A tryptophan, carried on a helix near phenylalanines and a leucine, is the most distinctive residue of this site on a 4'-phosphopantetheinyl transferase domain-containing protein from Eubacteriales. Charged strands and loops lie nearby. All structures and outcomes here come from computation, not from an assay.

The target sequence is: MKLYCADVRGADEKKAAAPGRSPRAGSAFAASLLAYAAREFWGAETLPRIGTRKTGAPFFVDFPDWHFSLSHSRSHVLAAVSDYPVGADIETRRERPPAFIGKLTTRREREDFDFFELWVLRESLYKLTGEGDLRKMRFSRLNGAIMAPVEGVRCRLYGDIPGCAAAVSCFRGEFPEAVIMVKTCEICS

The starting design, an 89-residue minibinder, is: MIVRPIIRFRRRGRLVELNIEYDLFTREAEVEMRVYDDDEVEPNEDSDVTLEDVRVFRNENNILTFLWDFEDGDETFVVEYDVDLNKVQ

Folding the sequences together gives this model.
């Protein structure tokens, strides 16, 4: 699999380069980044037609074996592309009240992860499986390895995006060593 | 897919109205908030109630839960609201 990210702070969303698509559920920059990623990973000259599953998850109607997951934070867009099912999420880190964190996490989880790491792990898992209650998903570490609450799921956190937490979940496939940072001009007209 | 619930709740005599646009693909919410003091028909444009964050999650019964983080002066409070996606078009 490959993981692509772009900083979209200050970018004009109306100039995102996602032809033949309206409306897309989500950020136009997420769609433009997916077009870039699909060209680089599968050689797709145009972004394939996207449909929506009953869960709300997007998929390529004509290329069901081309798997992807999209996420948009306050500052960045993230696209994971793979030959196997994949879930991915990104969040811009910020200060949160302890009461808010306490309603959404357990003390045990906070020993292994900060709030944003937990939330992107939960979101990535939900995007992978299409099910589960994010409030009840429990992650832990065992000898540094991330332990997901679903058998057979593998997860990785990416700390190399400034000011963000990012995660990928999958059943199969090799995790990329790093996120591929894409310049905003590559996804804008 | 975008869902557009309208959420209303009262706190300390004030009515808070949230007009939401939630994108199921990106899992982002856009919110327009209006605050009405007591029974006033016009929103209070000088209200000190601010919306800080929202967390949105979906359970196995296709219920979409919104968890809201608000500031009201020096007090922070949290509101929870559920949307049944089986009943939304």

Round 1 makes the binder substitution F57L, in the fourth strand. The starting design has no reliable pose, so F57 has no assignable contacts. The modelled interface improves greatly, and this variant becomes the running best. L57 rests against target W119 and R135, and its backbone hydrogen-bonds to that of target L134. Leucine probably fits where a rigid ring cannot.

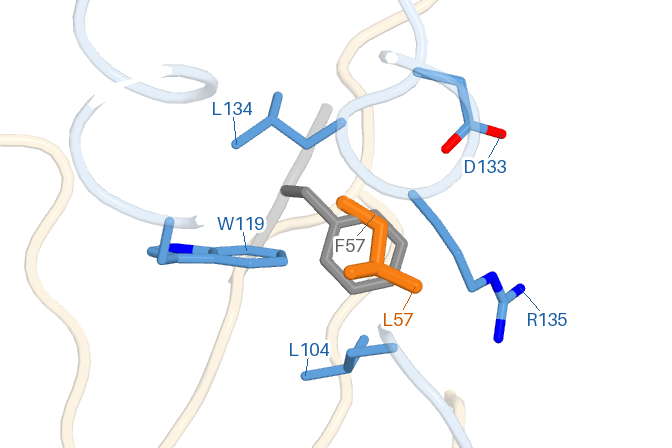
F57L near target W119, L134 and R135, with the old side chain gray, the new one orange and target residues blue. Throughout, dashed lines are the polar contacts of just the one model drawn; the discussion ignores those that don't recur across predictions.

Round 2 tries E28R+T76A. Binder E28 lies against target H72 and hydrogen-bonds to it, while T76 has no consistent partner. The pair strongly underperforms in silico and is discarded. The model can no longer place the binder with confidence, and this round cannot separate the two substitutions.

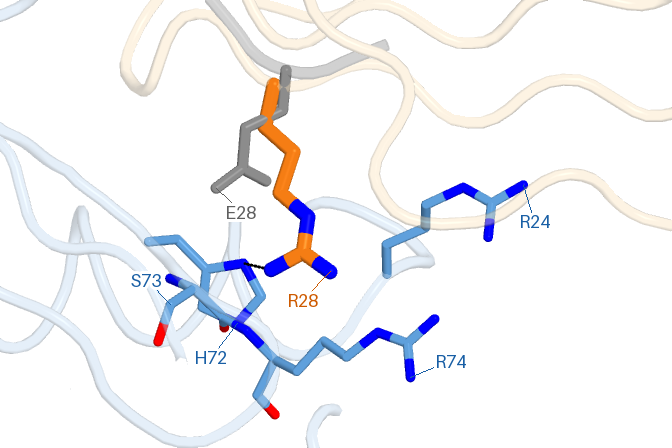
E28R near target R24, H72 and R74.

Round 3 tests L24F, at a binder loop residue that sits against target G56. The predicted effect is strongly negative, so leucine stays. No dependable pose remains. Glycine allows a close approach to the target backbone, which may leave too little room for a ring.

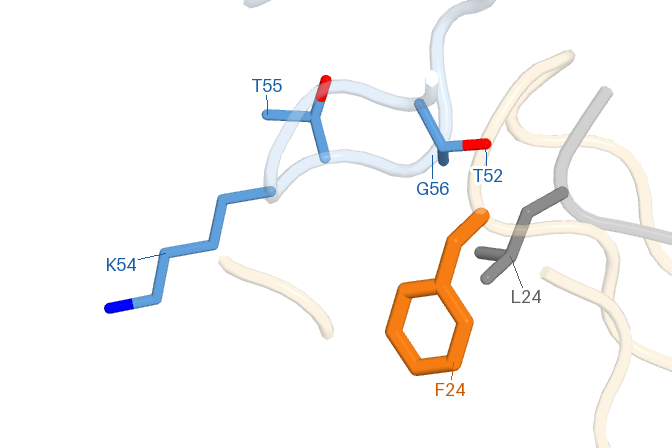
L24F, overlaid on the earlier pose, near target K54, T55 and G56.

Round 4 combines T26V+D53W. Binder T26 only grazes target S27, L70, H72 and K127, while D53 forms salt bridges with target R94 and R96 and touches F100. The pair is predicted to stabilize the complex and joins the running best. V26 settles against target H72, and W53 meets target F100, F115 and W119. Binder E52 gains a salt bridge to R96. Burying aromatic surface may repay the lost aspartate charge, though either substitution could be responsible.

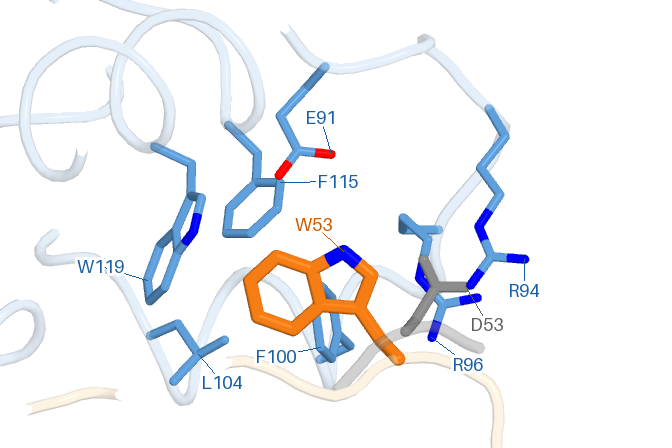
D53W among target R94, R96, F100, F115 and W119.

Round 5 introduces I2L+E30Y. Binder I2 brushes target S22, and E30 brushes target R24. The modelled interface deteriorates sharply, and neither is kept. The pose becomes uncertain, a result that such faint original contacts do not explain.

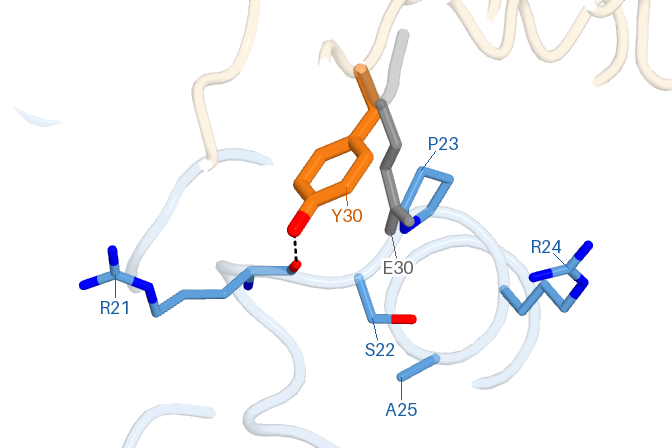
E30Y near target S22, P23 and R24.

Round 6 makes R55Y. Binder R55 forms a salt bridge with target E91 and leans on W119. The substitution is predicted to diminish binding greatly and is dropped. Y55 hydrogen-bonds to target R94 and contacts F100, F115 and W119, but binder W53 loses F100 and F115. The tyrosine apparently gives up a charge pair to compete for a surface already covered.

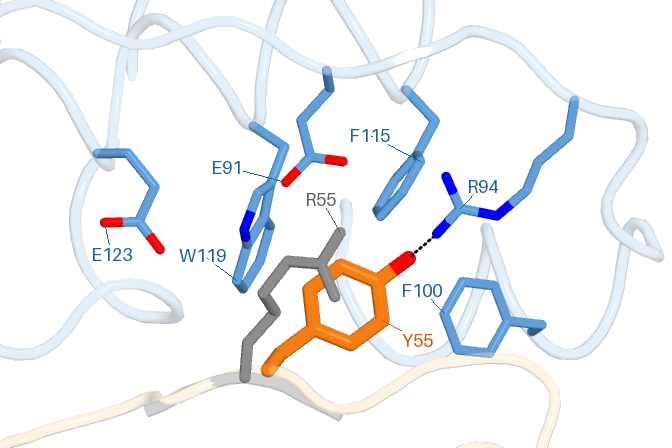
R55Y near target E91, R94, F100, F115 and W119.

Round 7 tries E28R alone, again replacing the glutamate that hydrogen-bonds to target H72. The variant outperforms the running best in silico and takes its place. R28 still lies against H72, and adds salt bridges to target D89 and E91 and hydrogen bonds to the backbone of H72 and I90. A long cation seems to suit this acidic patch. The loss in round 2 therefore probably reflects T76A or the earlier background.

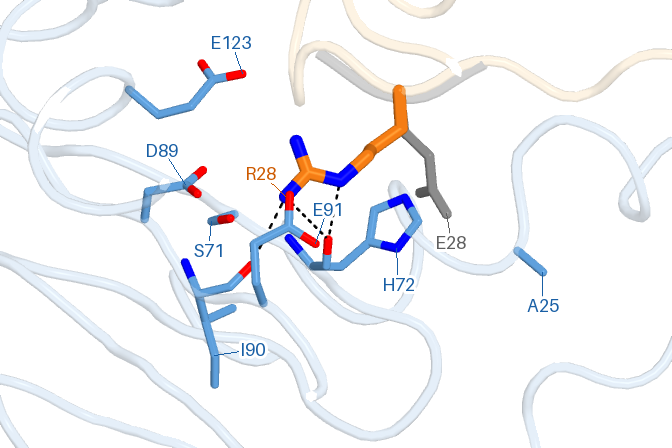
E28R near target H72, D89, I90 and E91.

Round 8 tests E71Q, where the binder glutamate only skims target R96 and P97. The modelled interface is essentially unchanged, and the running best stands. Q71 has no lasting target contact, suggesting that this peripheral charge matters little.

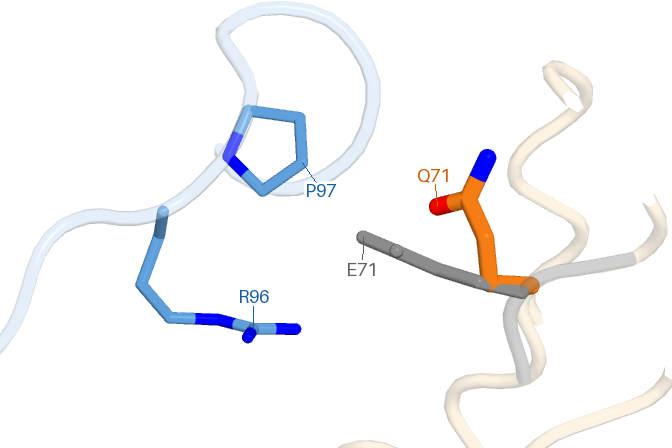
E71Q near target R96 and P97.

Round 9 pairs E52L+W53D. Binder E52 lies along target R96, forms a salt bridge with it, and hydrogen-bonds through its backbone to R94. W53 covers target F100, F115 and W119. The predicted effect is neutral, and the pair is not adopted. L52 makes backbone hydrogen bonds to R94 and R96, while D53 forms salt bridges with both and retains contact with F100. These polar interactions may offset the lost aromatic packing.

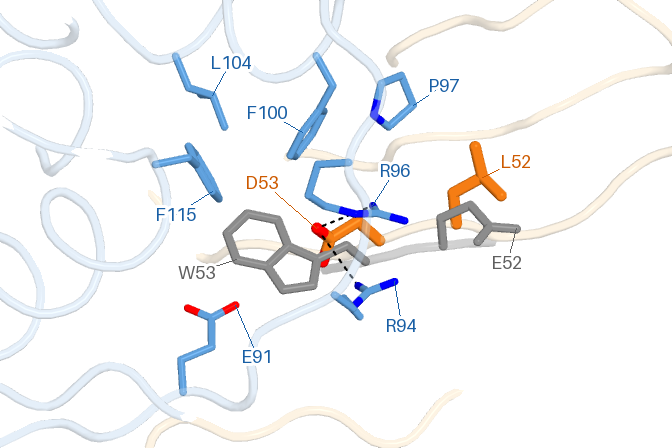
E52L+W53D near target R94, R96, F100 and F115.

Round 10 introduces D23I+L57M. Binder D23 hydrogen-bonds to target S27, and L57 sits against target W119 and R135. Together they are predicted to destabilize the complex severely, so both are set aside. No trustworthy pose emerges. Isoleucine cannot make the side-chain hydrogen bond, and methionine is more flexible than leucine, so either could contribute.

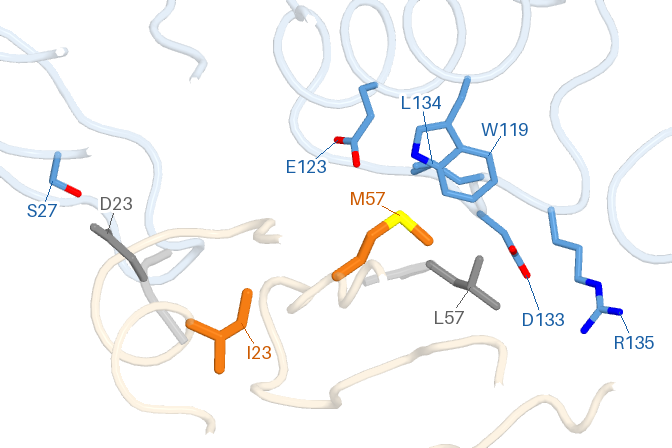
D23I+L57M, overlaid on the earlier pose, near target S27, W119 and R135.

Round 11 makes W53D alone, removing the ring that contacts target F100, F115 and W119. The modelled interface deteriorates, and tryptophan is retained. D53 regains salt bridges to target R94 and R96, but these apparently do not replace the aromatic contacts. Comparison with round 9 suggests that E52L compensated there, perhaps by avoiding two adjacent acids competing for R96.

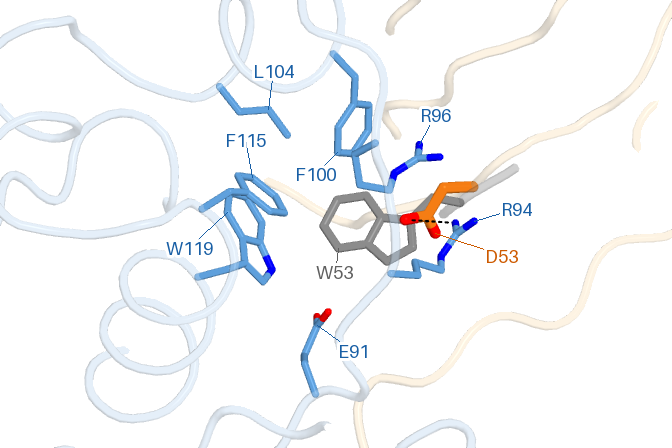
W53D near target R94, R96, F100, F115 and W119.

Round 12 tries N59Y, at a binder residue in light contact with target T55 and Y126. The variant underperforms in silico and is not carried forward. Y59 rests on target T55, while binder E52 loses its salt bridge to target R96. The ring may shift the strand slightly, although the contacts give no clear cause.

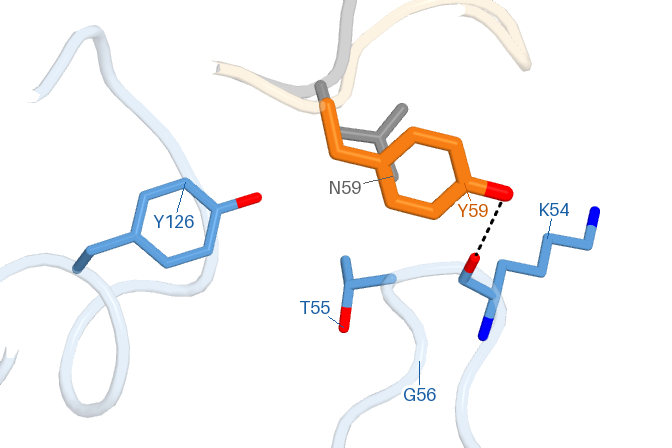
N59Y near target K54, T55 and Y126.

Round 13 returns to R55Y, now with binder R28 present. R55 still pairs with target E91 and touches W119. The predicted effect is strongly negative, and arginine remains. Y55 contacts target F100, L104, F115 and W119, but R28 loses its salt bridge to target D89 and its backbone partners at H72 and I90. In both backgrounds, tyrosine seems to sacrifice a useful charge and disturb other binder residues.

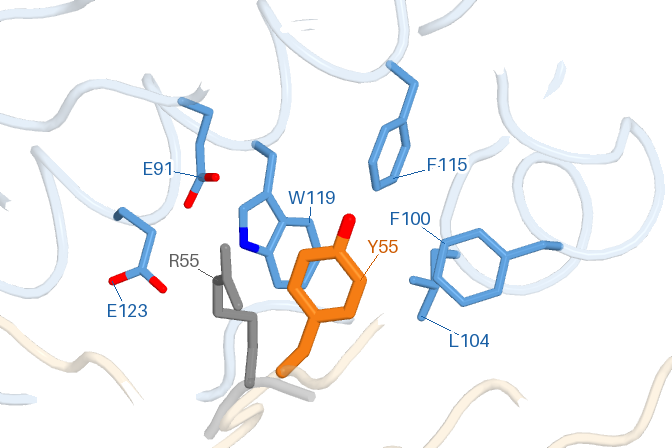
R55Y near target E91, F100, L104, F115 and W119.

Round 14 combines V26T+N59Y. Binder V26 rests on target H72, and N59 grazes target T55 and Y126. The pair is predicted to diminish binding greatly and is rejected. T26 contacts target L70, S71 and H72, with a backbone hydrogen bond to K127. Y59 contacts target K54 and T55, with a backbone hydrogen bond to Y126. These added contacts do not explain the loss. It exceeds that of N59Y alone, which hints that position 26 prefers valine.

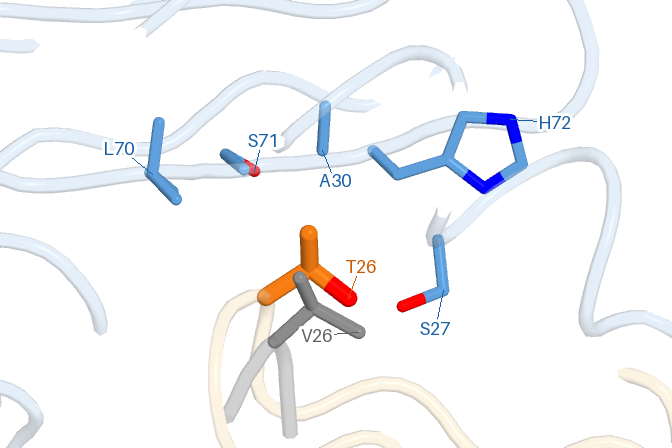
V26T near target L70, S71 and H72.

Round 15 tests L57R, replacing the leucine that lies against target W119 and R135 and pairs with the L134 backbone. The modelled interface deteriorates badly, so leucine is kept. The binder loses its well-defined placement, plausibly because a positive charge is unwelcome beside R135 and on a nonpolar contact.

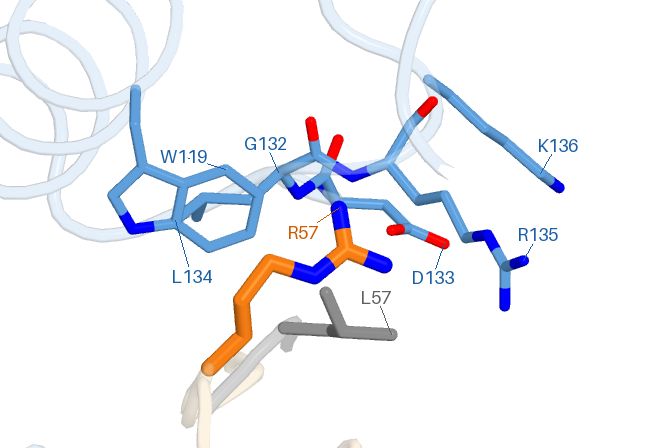
L57R, overlaid on the earlier pose, near target W119, L134 and R135.

Round 16 makes V56P, at a binder strand residue with only glancing contacts to target E123 and L134. The substitution is predicted to destabilize the complex greatly and is left out. P56 still brushes L134, but binder E52, V78 and E80 lose interactions with target R94, K103 and R135, respectively. Proline lacks an amide hydrogen and probably distorts the strand that carries much of the interface.

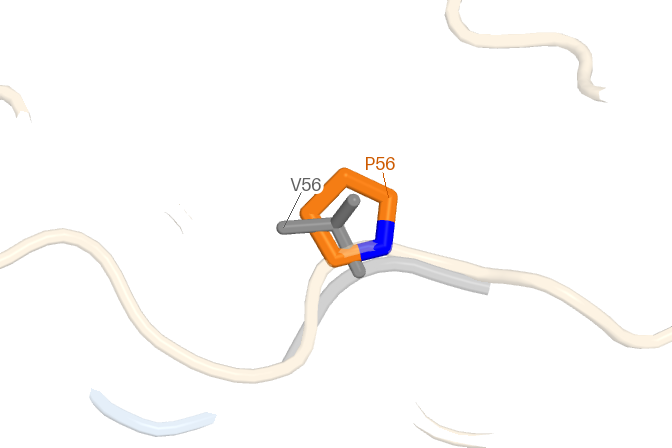
V56P, with no target residue close enough to be drawn.

The best design overall is the one from round 7, carrying T26V+E28R+D53W+F57L. It far outperforms the start in silico and has a confidently modelled interface.

Its sequence is: MIVRPIIRFRRRGRLVELNIEYDLFVRRAEVEMRVYDDDEVEPNEDSDVTLEWVRVLRNENNILTFLWDFEDGDETFVVEYDVDLNKVQ

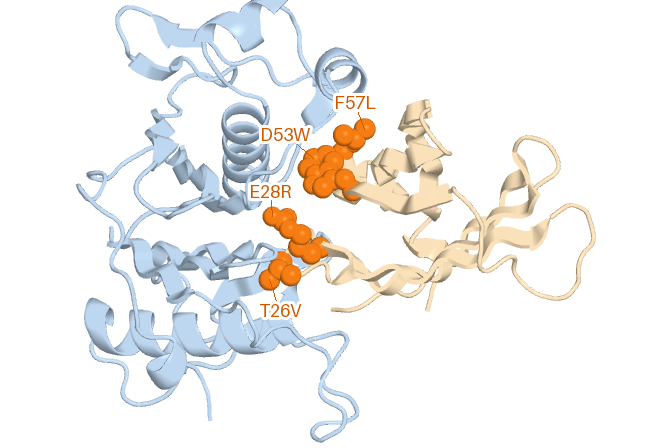
The final complex, with the target pale blue, the binder pale orange and side chains that differ from the start as orange spheres.

The predictions favor a binder whose fourth strand presents leucine at 57 to target W119 and R135, tryptophan at 53 to the target's aromatic patch, and arginine at 55 to target E91. Aspartate at 53 holds its own only alongside leucine at 52. A second arginine, at binder position 28, suits target D89 and E91. In the preceding binder loop, leucine is favored at 24 and, less certainly, valine at 26.

Around this core, the model pairs binder R27 with target E123, and binder R58 with target D133. Binder E52 and D69 meet target R96, and binder E80 meets target R135. Of these, only position 52 is varied.

The predictions disfavor rings at binder positions 24, 55, 57 and 59, a positive charge at 57, and proline at 56. Extra contacts appear to help only when they preserve the strand's shape and the charge pairs around it.